The target is a HAD family hydrolase from Actinomyces.

Target sequence: MSPLRLPPPTRAVLVDIDGVLVDHRRASDRASYLWASGLEGWELGPRETAELWEAIDRRHFARYQAGELDFSGQLRERVREFVPGGSALSDAEADAHMAAYRAIYRRLWRAYDDVASFLARLEALRAAREQAAAAGGPAAPLAVAYLTNGDAPSQEEKLAAVGARVAGWEMLASAQMGATKPDPAIFSTACARLGVAPAEALMIGDDVGADVDGALAVGMPVVHLRRGDQGPSRAVPTVTSLDEIEF

Starting minibinder sequence: MTLEEIEDILLNGSPEELLKMFKKFIKAKNSDVDEIYEYFKEIFPPGVSPERTQIIFKLLKLVKK

The two are predicted to dock like this:
Amino acid sequence: MSPLRLPPPTRAVLVDIDGVLVDHRRASDRASYLWASGLEGWELGPRETAELWEAIDRRHFARYQAGELDFSGQLRERVREFVPGGSALSDAEADAHMAAYRAIYRRLWRAYDDVASFLARLEALRAAREQAAAAGGPAAPLAVAYLTNGDAPSQEEKLAAVGARVAGWEMLASAQMGATKPDPAIFSTACARLGVAPAEALMIGDDVGADVDGALAVGMPVVHLRRGDQGPSRAVPTVTSLDEIEF
Amino acid sequence: MTLEEIEDILLNGSPEELLKMFKKFIKAKNSDVDEIYEYFKEIFPPGVSPERTQIIFKLLKLVKK
Repeated sequence: MSPLRLPPPTRAVLVDIDGVLVDHRRASDRASYLWASGLEGWELGPRETAELWEAIDRRHFARYQAGELDFSGQLRERVREFVPGGSALSDAEADAHMAAYRAIYRRLWRAYDDVASFLARLEALRAAREQAAAAGGPAAPLAVAYLTNGDAPSQEEKLAAVGARVAGWEMLASAQMGATKPDPAIFSTACARLGVAPAEALMIGDDVGADVDGALAVGMPVVHLRRGDQGPSRAVPTVTSLDEIEF
Repeated sequence: MTLEEIEDILLNGSPEELLKMFKKFIKAKNSDVDEIYEYFKEIFPPGVSPERTQIIFKLLKLVKK
């Protein structure tokens, strides 16, 4: 695979968190089993538990993206569907279950092996462009931000826990921005905050719908990170590791 | 079970307490004990010694049917 280089007009890089920097799926798969195995009557093994939790997660997160549930509501509906006999759980009971799951989930956060090098190389480019611009050079400054469907305090905690929080990079989280990927509004707002046109930004993400299709819909260049080389693809620059991206 | 309860049993639990907890987590006929052990290792609290780690692994294998 030939290295992928930034397009020449790039003035901003937007980086997803889950699936790009933090191995959310590994953490959630394991946490779901460790938590669920303590539930009365739980009989599924690790793989089946993780598959069920992921499917339920995806279904209710889609309802949040559609505006049918708020962020807390989609967490509660996951619990109500997952826990045996859980349809009758109160909000407080669902919240207690989610807290028990999340306590384990937090302990299992890891960055992918290629993340530390990627962050260092991207920050070195950002710093070099900042210095060159300050000295009157031809290169435009580069803005870097996290762009995530999530809650900013939670994502800040996650990044700090795995050593993936780069000082000075902006946090652009859907819960605080009032729109989710792939809604054009989140991309437009991100670009406005960074002072760039969509065509001047590069999205780096793993989710075909939220990241790739979302970025394409606003004319934003995108690199699709297909970890595991699985799932649907698009006619866009595609990598299987962050090591394949050169700055 | 809460994470705190799990951690306390991993760090301080008797062999009987460890076995009781592991029976809750190894219910499926096809459970991979090595995989489940790796899950527990990742949530070990500070202070679980190498010797206690070996005891935990052996007890986990005893639960498998």

All structures and binding effects described here come from computation, not from experiment.

## Step 1: I36M

What happens when I36, in the binder's third helix, becomes methionine?

Prediction: I36M reduces predicted binding. I36 rests against target Y33 and P46, whereas the mutant cannot be placed reliably. A compact, branched side chain may fit here better than a flexible one.

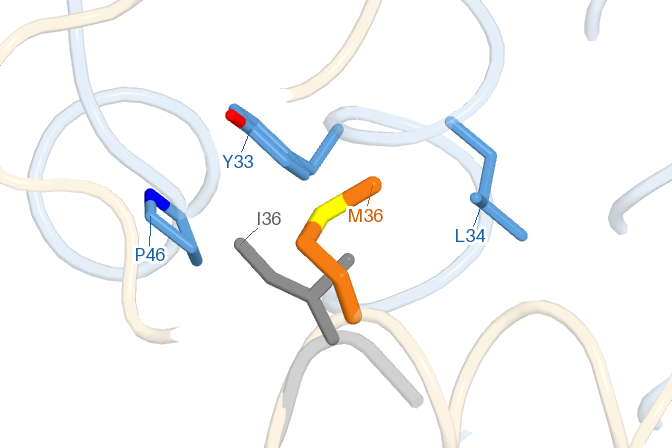
I36M beside target Y33, L34 and P46, with the old side chain gray, the new one orange and target residues blue. Dashes in these pictures mark polar contacts in a single prediction; the text goes by what most predictions agree on, which may be fewer bonds.

## Step 2: E42Q

What does removing a charge from the third helix with E42Q do?

Prediction: Modelled binding is reduced. Binder E42 forms salt bridges with target R26, R30 and R110 and lies against L108. The mutant has no dependable pose, plausibly because neutral glutamine cannot form those bridges.

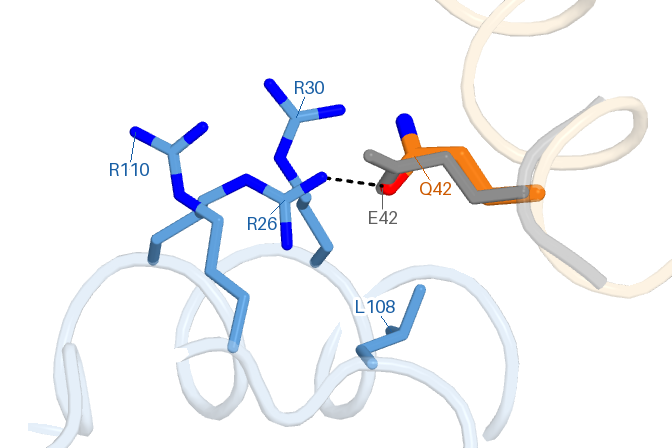
E42Q with target R26, R30, L108 and R110.

## Step 3: Y39R

How does Y39R, in the same helix, fare?

Prediction: Expected binding is greatly reduced. Binder Y39 nestles among target R30, Y33, L34 and P46. The mutant's placement is uncertain, but arginine probably sacrifices ring packing while bringing a positive charge near target R30.

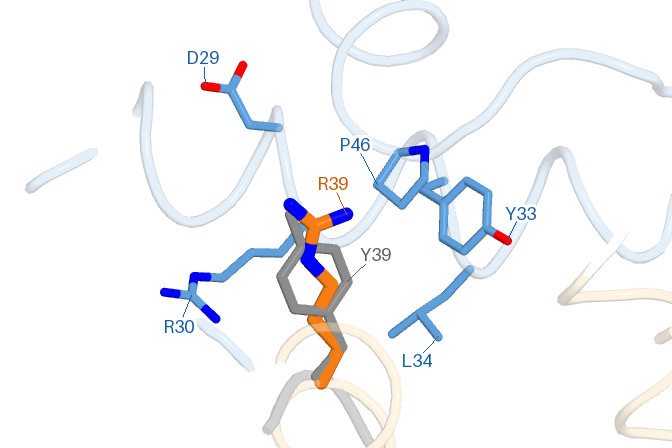
Y39R with target D29, R30, Y33, L34 and P46.

## Step 4: A28P

What follows from A28P in a binder loop?

Prediction: Computed binding is sharply reduced. A28 only grazes target E43 and G45, so its contacts do not explain the loss. No reliable pose emerges, perhaps because proline distorts the loop holding binder K27 against target S37 and W42.

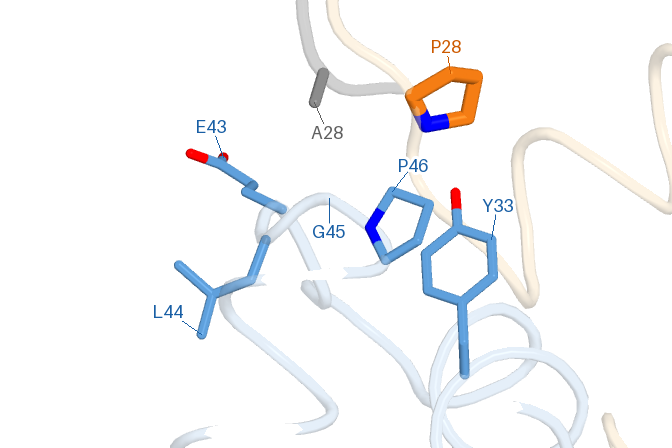
A28P overlaid on the earlier design's pose, with target Y33, E43, L44, G45 and P46.

## Step 5: L3Y

What does L3Y do in the binder's first helix?

Prediction: It reduces modelled binding. L3 sits against target A103, I104 and R107. The mutant's contacts are uncertain, but tyrosine may be too bulky for this patch.

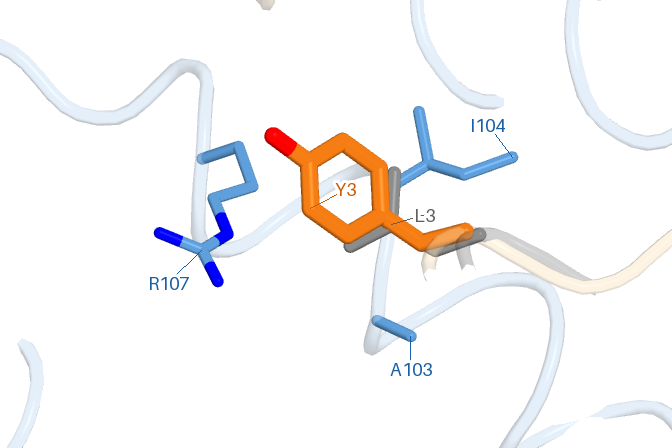
L3Y with target A103, I104 and R107.

## Step 6: L3D

How does L3D compare with the current lead, still the starting design?

Prediction: Expected binding is greatly reduced, and no trustworthy pose results. Short, charged aspartate probably cannot replace leucine's nonpolar contact with target A103 and I104, even with R107 nearby.

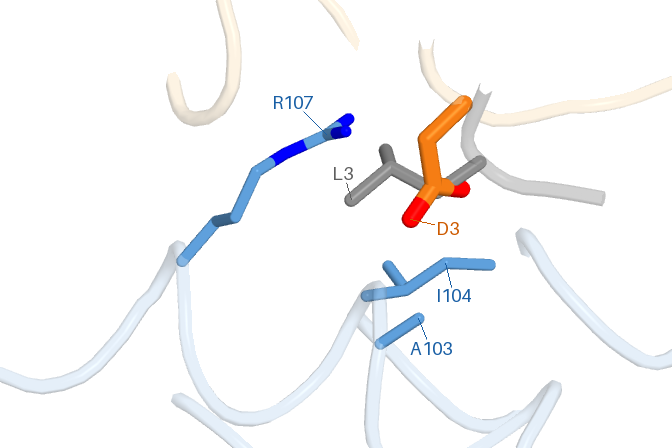
L3D with target A103, I104 and R107.

## Step 7: A28N/N30D/Y39D

What is the combined effect of A28N/N30D/Y39D?

Prediction: Computed binding is strongly reduced, leaving the pose unresolved. Binder loop residues A28 and N30 have little or no target contact, while Y39 is central. Losing its ring is the likeliest cause, though this step cannot separate the mutations.

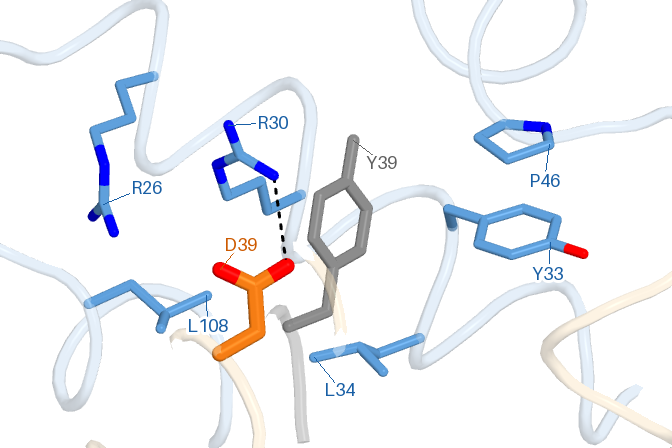
Y39D with target R26, R30, Y33, L34, P46 and L108.

## Step 8: M1S/F25L/I43K

How does the binder respond to M1S/F25L/I43K?

Prediction: Modelled binding is greatly reduced. In the current lead, terminal M1 brushes target G38. F25, in the second helix, touches target S37 and makes a backbone hydrogen bond to Y33. I43, in the third, meets target L34 and L108 and makes a backbone hydrogen bond to R107. The mutant cannot be positioned reliably. Lysine may suit the leucine patch poorly, but no single mutation can be blamed.

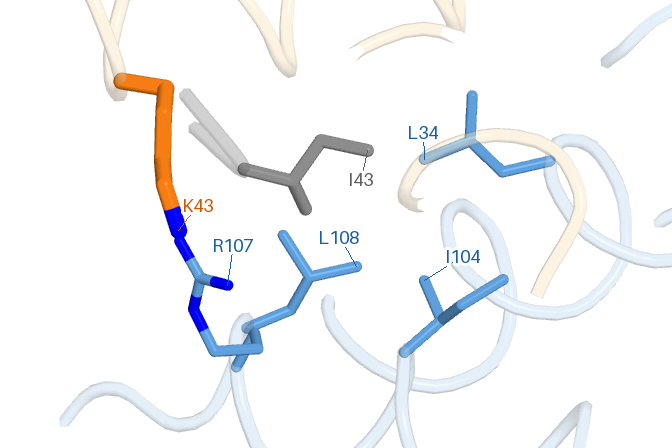
I43K overlaid on the earlier design's pose, with target L34, I104, R107 and L108.

## Step 9: E42D

What does shortening a side chain with E42D do?

Prediction: Expected binding is essentially unchanged. Aspartate loses packing against target R30 but keeps the L108 contact and the salt bridges to R26, R30 and R110. Alongside E42Q, this suggests charge matters more than length. The current lead retains E42.

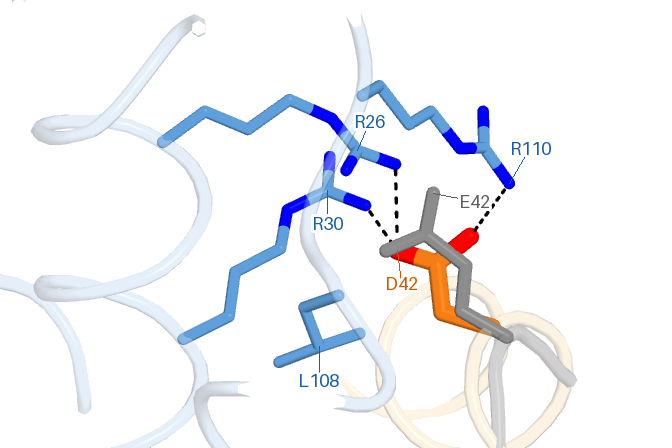
E42D with target R26, R30, L108 and R110.

## Step 10: F40L

What comes of F40L in the third helix?

Prediction: Computed binding is improved, and F40L enters the current lead. Leucine touches target L34 more lightly than phenylalanine does, and binder I43 loses its L34 contact. Meanwhile, binder M1 gains a hydrogen bond between its backbone and that of target W35. The local contacts do not explain the gain, though a smaller side chain may let the binder settle differently.

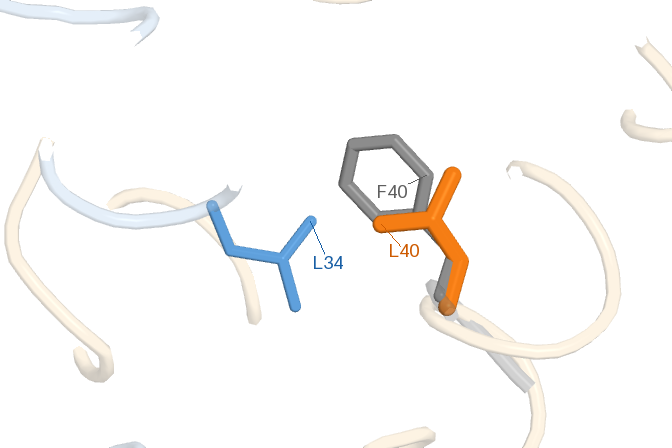
F40L with target L34.

## Step 11: A28N

What happens when A28N alone is added to the current lead?

Prediction: It improves modelled binding and is kept. A28 skims target G45, while N28 has no lasting target contact. Neighbouring binder K27 gains packing against target Y33 and loses its hydrogen bond to the S37 backbone, so the benefit may come indirectly through loop shape.

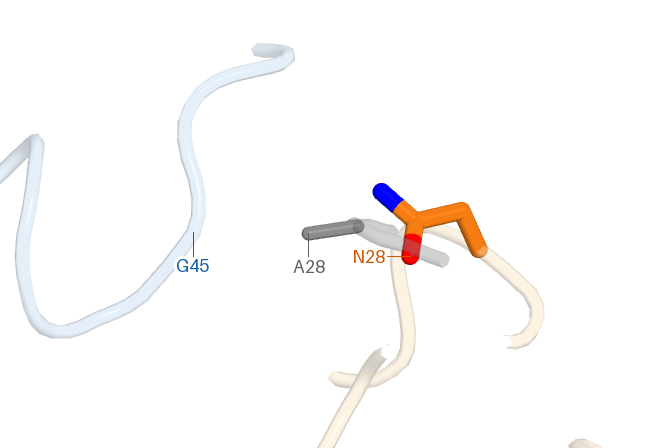
A28N with target G45.

## Step 12: E7Q/S14T/E35Q

How does E7Q/S14T/E35Q fare?

Prediction: Expected binding is improved, and all three mutations carry forward. In the first helix, E7Q trades a salt bridge with target R107 for a glancing contact. In the third, E35Q turns a light touch on target P46 into packing. Binder loop position 14 makes no steady contact either way.

Elsewhere, binder I43 regains target L34 but loses its hydrogen bond to R107, and binder M1 loses its bond to target W35. Closer packing may outweigh these losses, but no mutation can be credited alone.

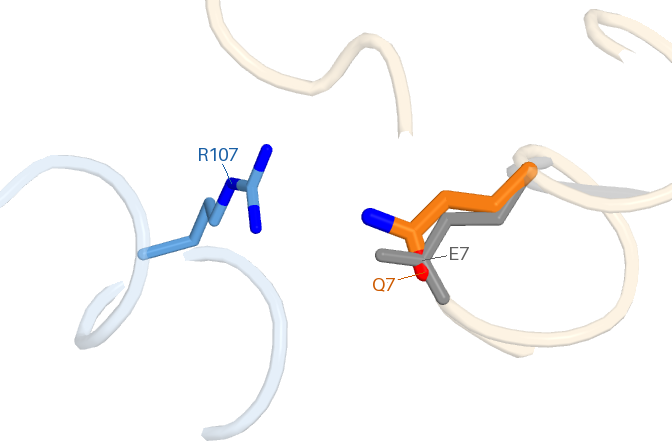
E7Q with target R107.

## Step 13: F25M

What does F25M do in the second helix?

Prediction: Computed binding is greatly reduced. F25 now lies against target Y33, L34 and S37. Methionine keeps the S37 contact and the backbone hydrogen bond to Y33, but no longer packs against Y33 or L34. Binder K27 also loses packing with target Y33 and W42, although binder I36 gains target P46. The ring seems to support this whole patch.

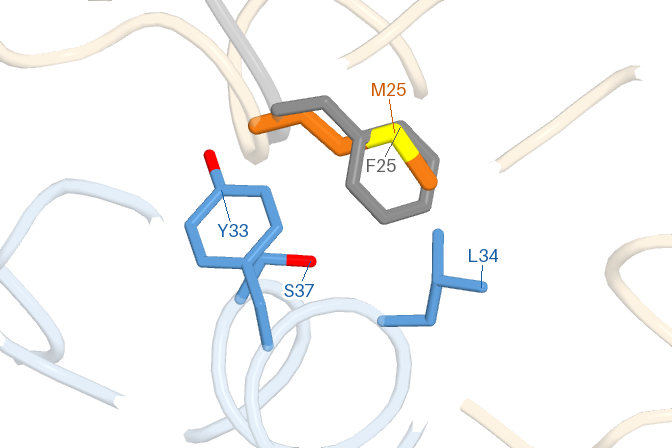
F25M with target Y33, L34 and S37.

## Step 14: Y39D

What is the effect of Y39D as a single mutation?

Prediction: It sharply reduces modelled binding. Aspartate stays against target R30 and adds a salt bridge to it, but gives up Y33, L34 and P46. Binder Q35 also loses its packing with target P46, as do binder L40 and I43 with target L34. A new charge pair apparently cannot replace the ring's broad contact.

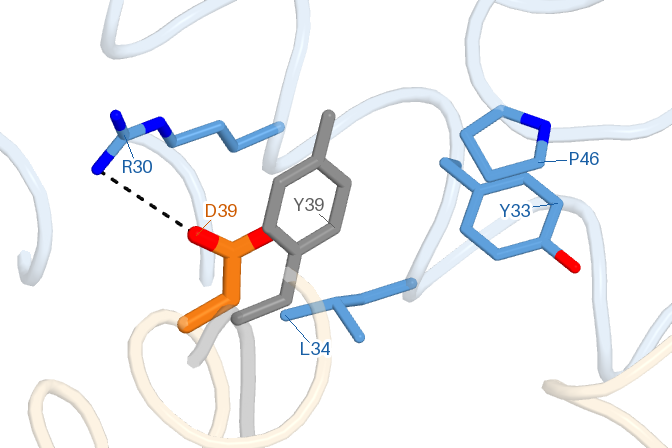
Y39D with target R30, Y33, L34 and P46.

## Step 15: S31A

What follows from S31A in a binder loop?

Prediction: Expected binding is about the same, consistent with neither side chain steadily engaging the target. The current lead keeps S31.

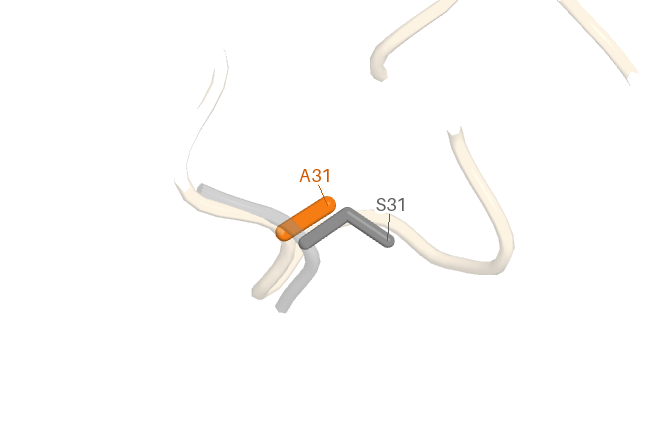
S31A, with no target residue near enough to draw.

## Step 16: I6T/F25P/I43V

How does I6T/F25P/I43V compare with the current lead?

Prediction: Computed binding is greatly reduced, with no dependable pose. Binder I6, in the first helix, only brushes target L34 and I104. F25 covers target Y33, L34 and S37, and I43 meets target L34 and L108. Proline removes the ring and may disrupt the second helix, while valine shortens a nonpolar contact, but their effects cannot be separated.

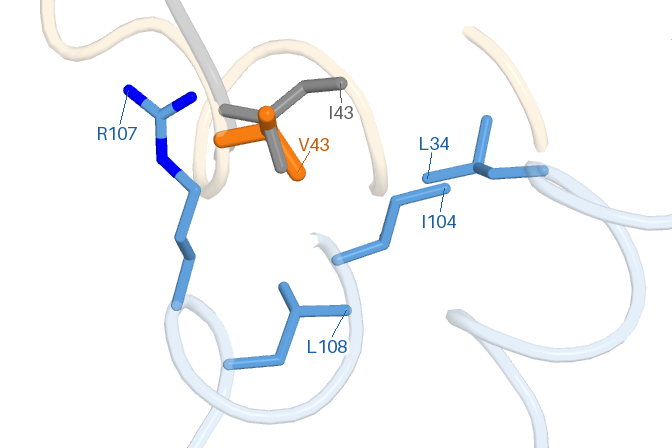
I43V with target L34, I104, R107 and L108.

## The resulting design

The best design carries E7Q/S14T/A28N/E35Q/F40L. Its predicted binding is greatly improved over the start, and its interface is modelled with confidence.

Final sequence: MTLEEIQDILLNGTPEELLKMFKKFIKNKNSDVDQIYEYLKEIFPPGVSPERTQIIFKLLKLVKK

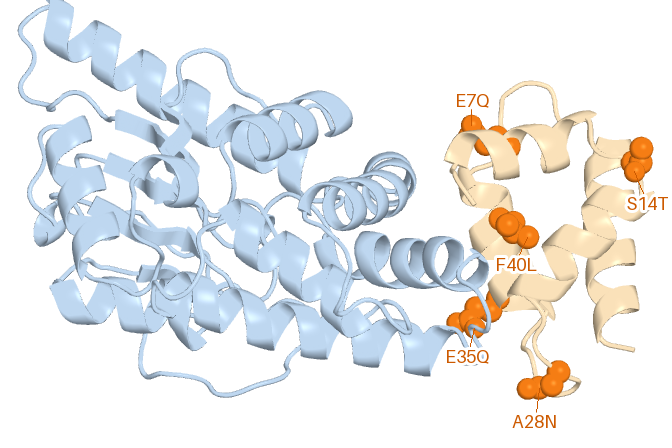
The final complex, with the target pale blue, the binder pale orange and side chains that differ from the start as orange spheres.

## What this target wants

The predictions favor aromatic rings at binder positions 25 and 39, covering target Y33 and L34. They also favor a negative charge at position 42, either glutamate or aspartate, facing target R26 and R30.

Around these, the modelled interface uses branched nonpolar side chains: binder L3 against target A103, I104 and R107, I36 against target Y33, and I43 against target L34 and L108. Leucine is preferred to phenylalanine at position 40. Binder K27 hydrogen bonds to the backbone of target W42, and binder F44 makes a backbone hydrogen bond to target R107. Asparagine is favored at position 28, while Q7, T14 and Q35 are supported only as a group.

The predictions argue against tyrosine or aspartate at binder position 3, methionine at 25 or 36, proline at 28, a charged residue at 39, and neutral glutamine at 42.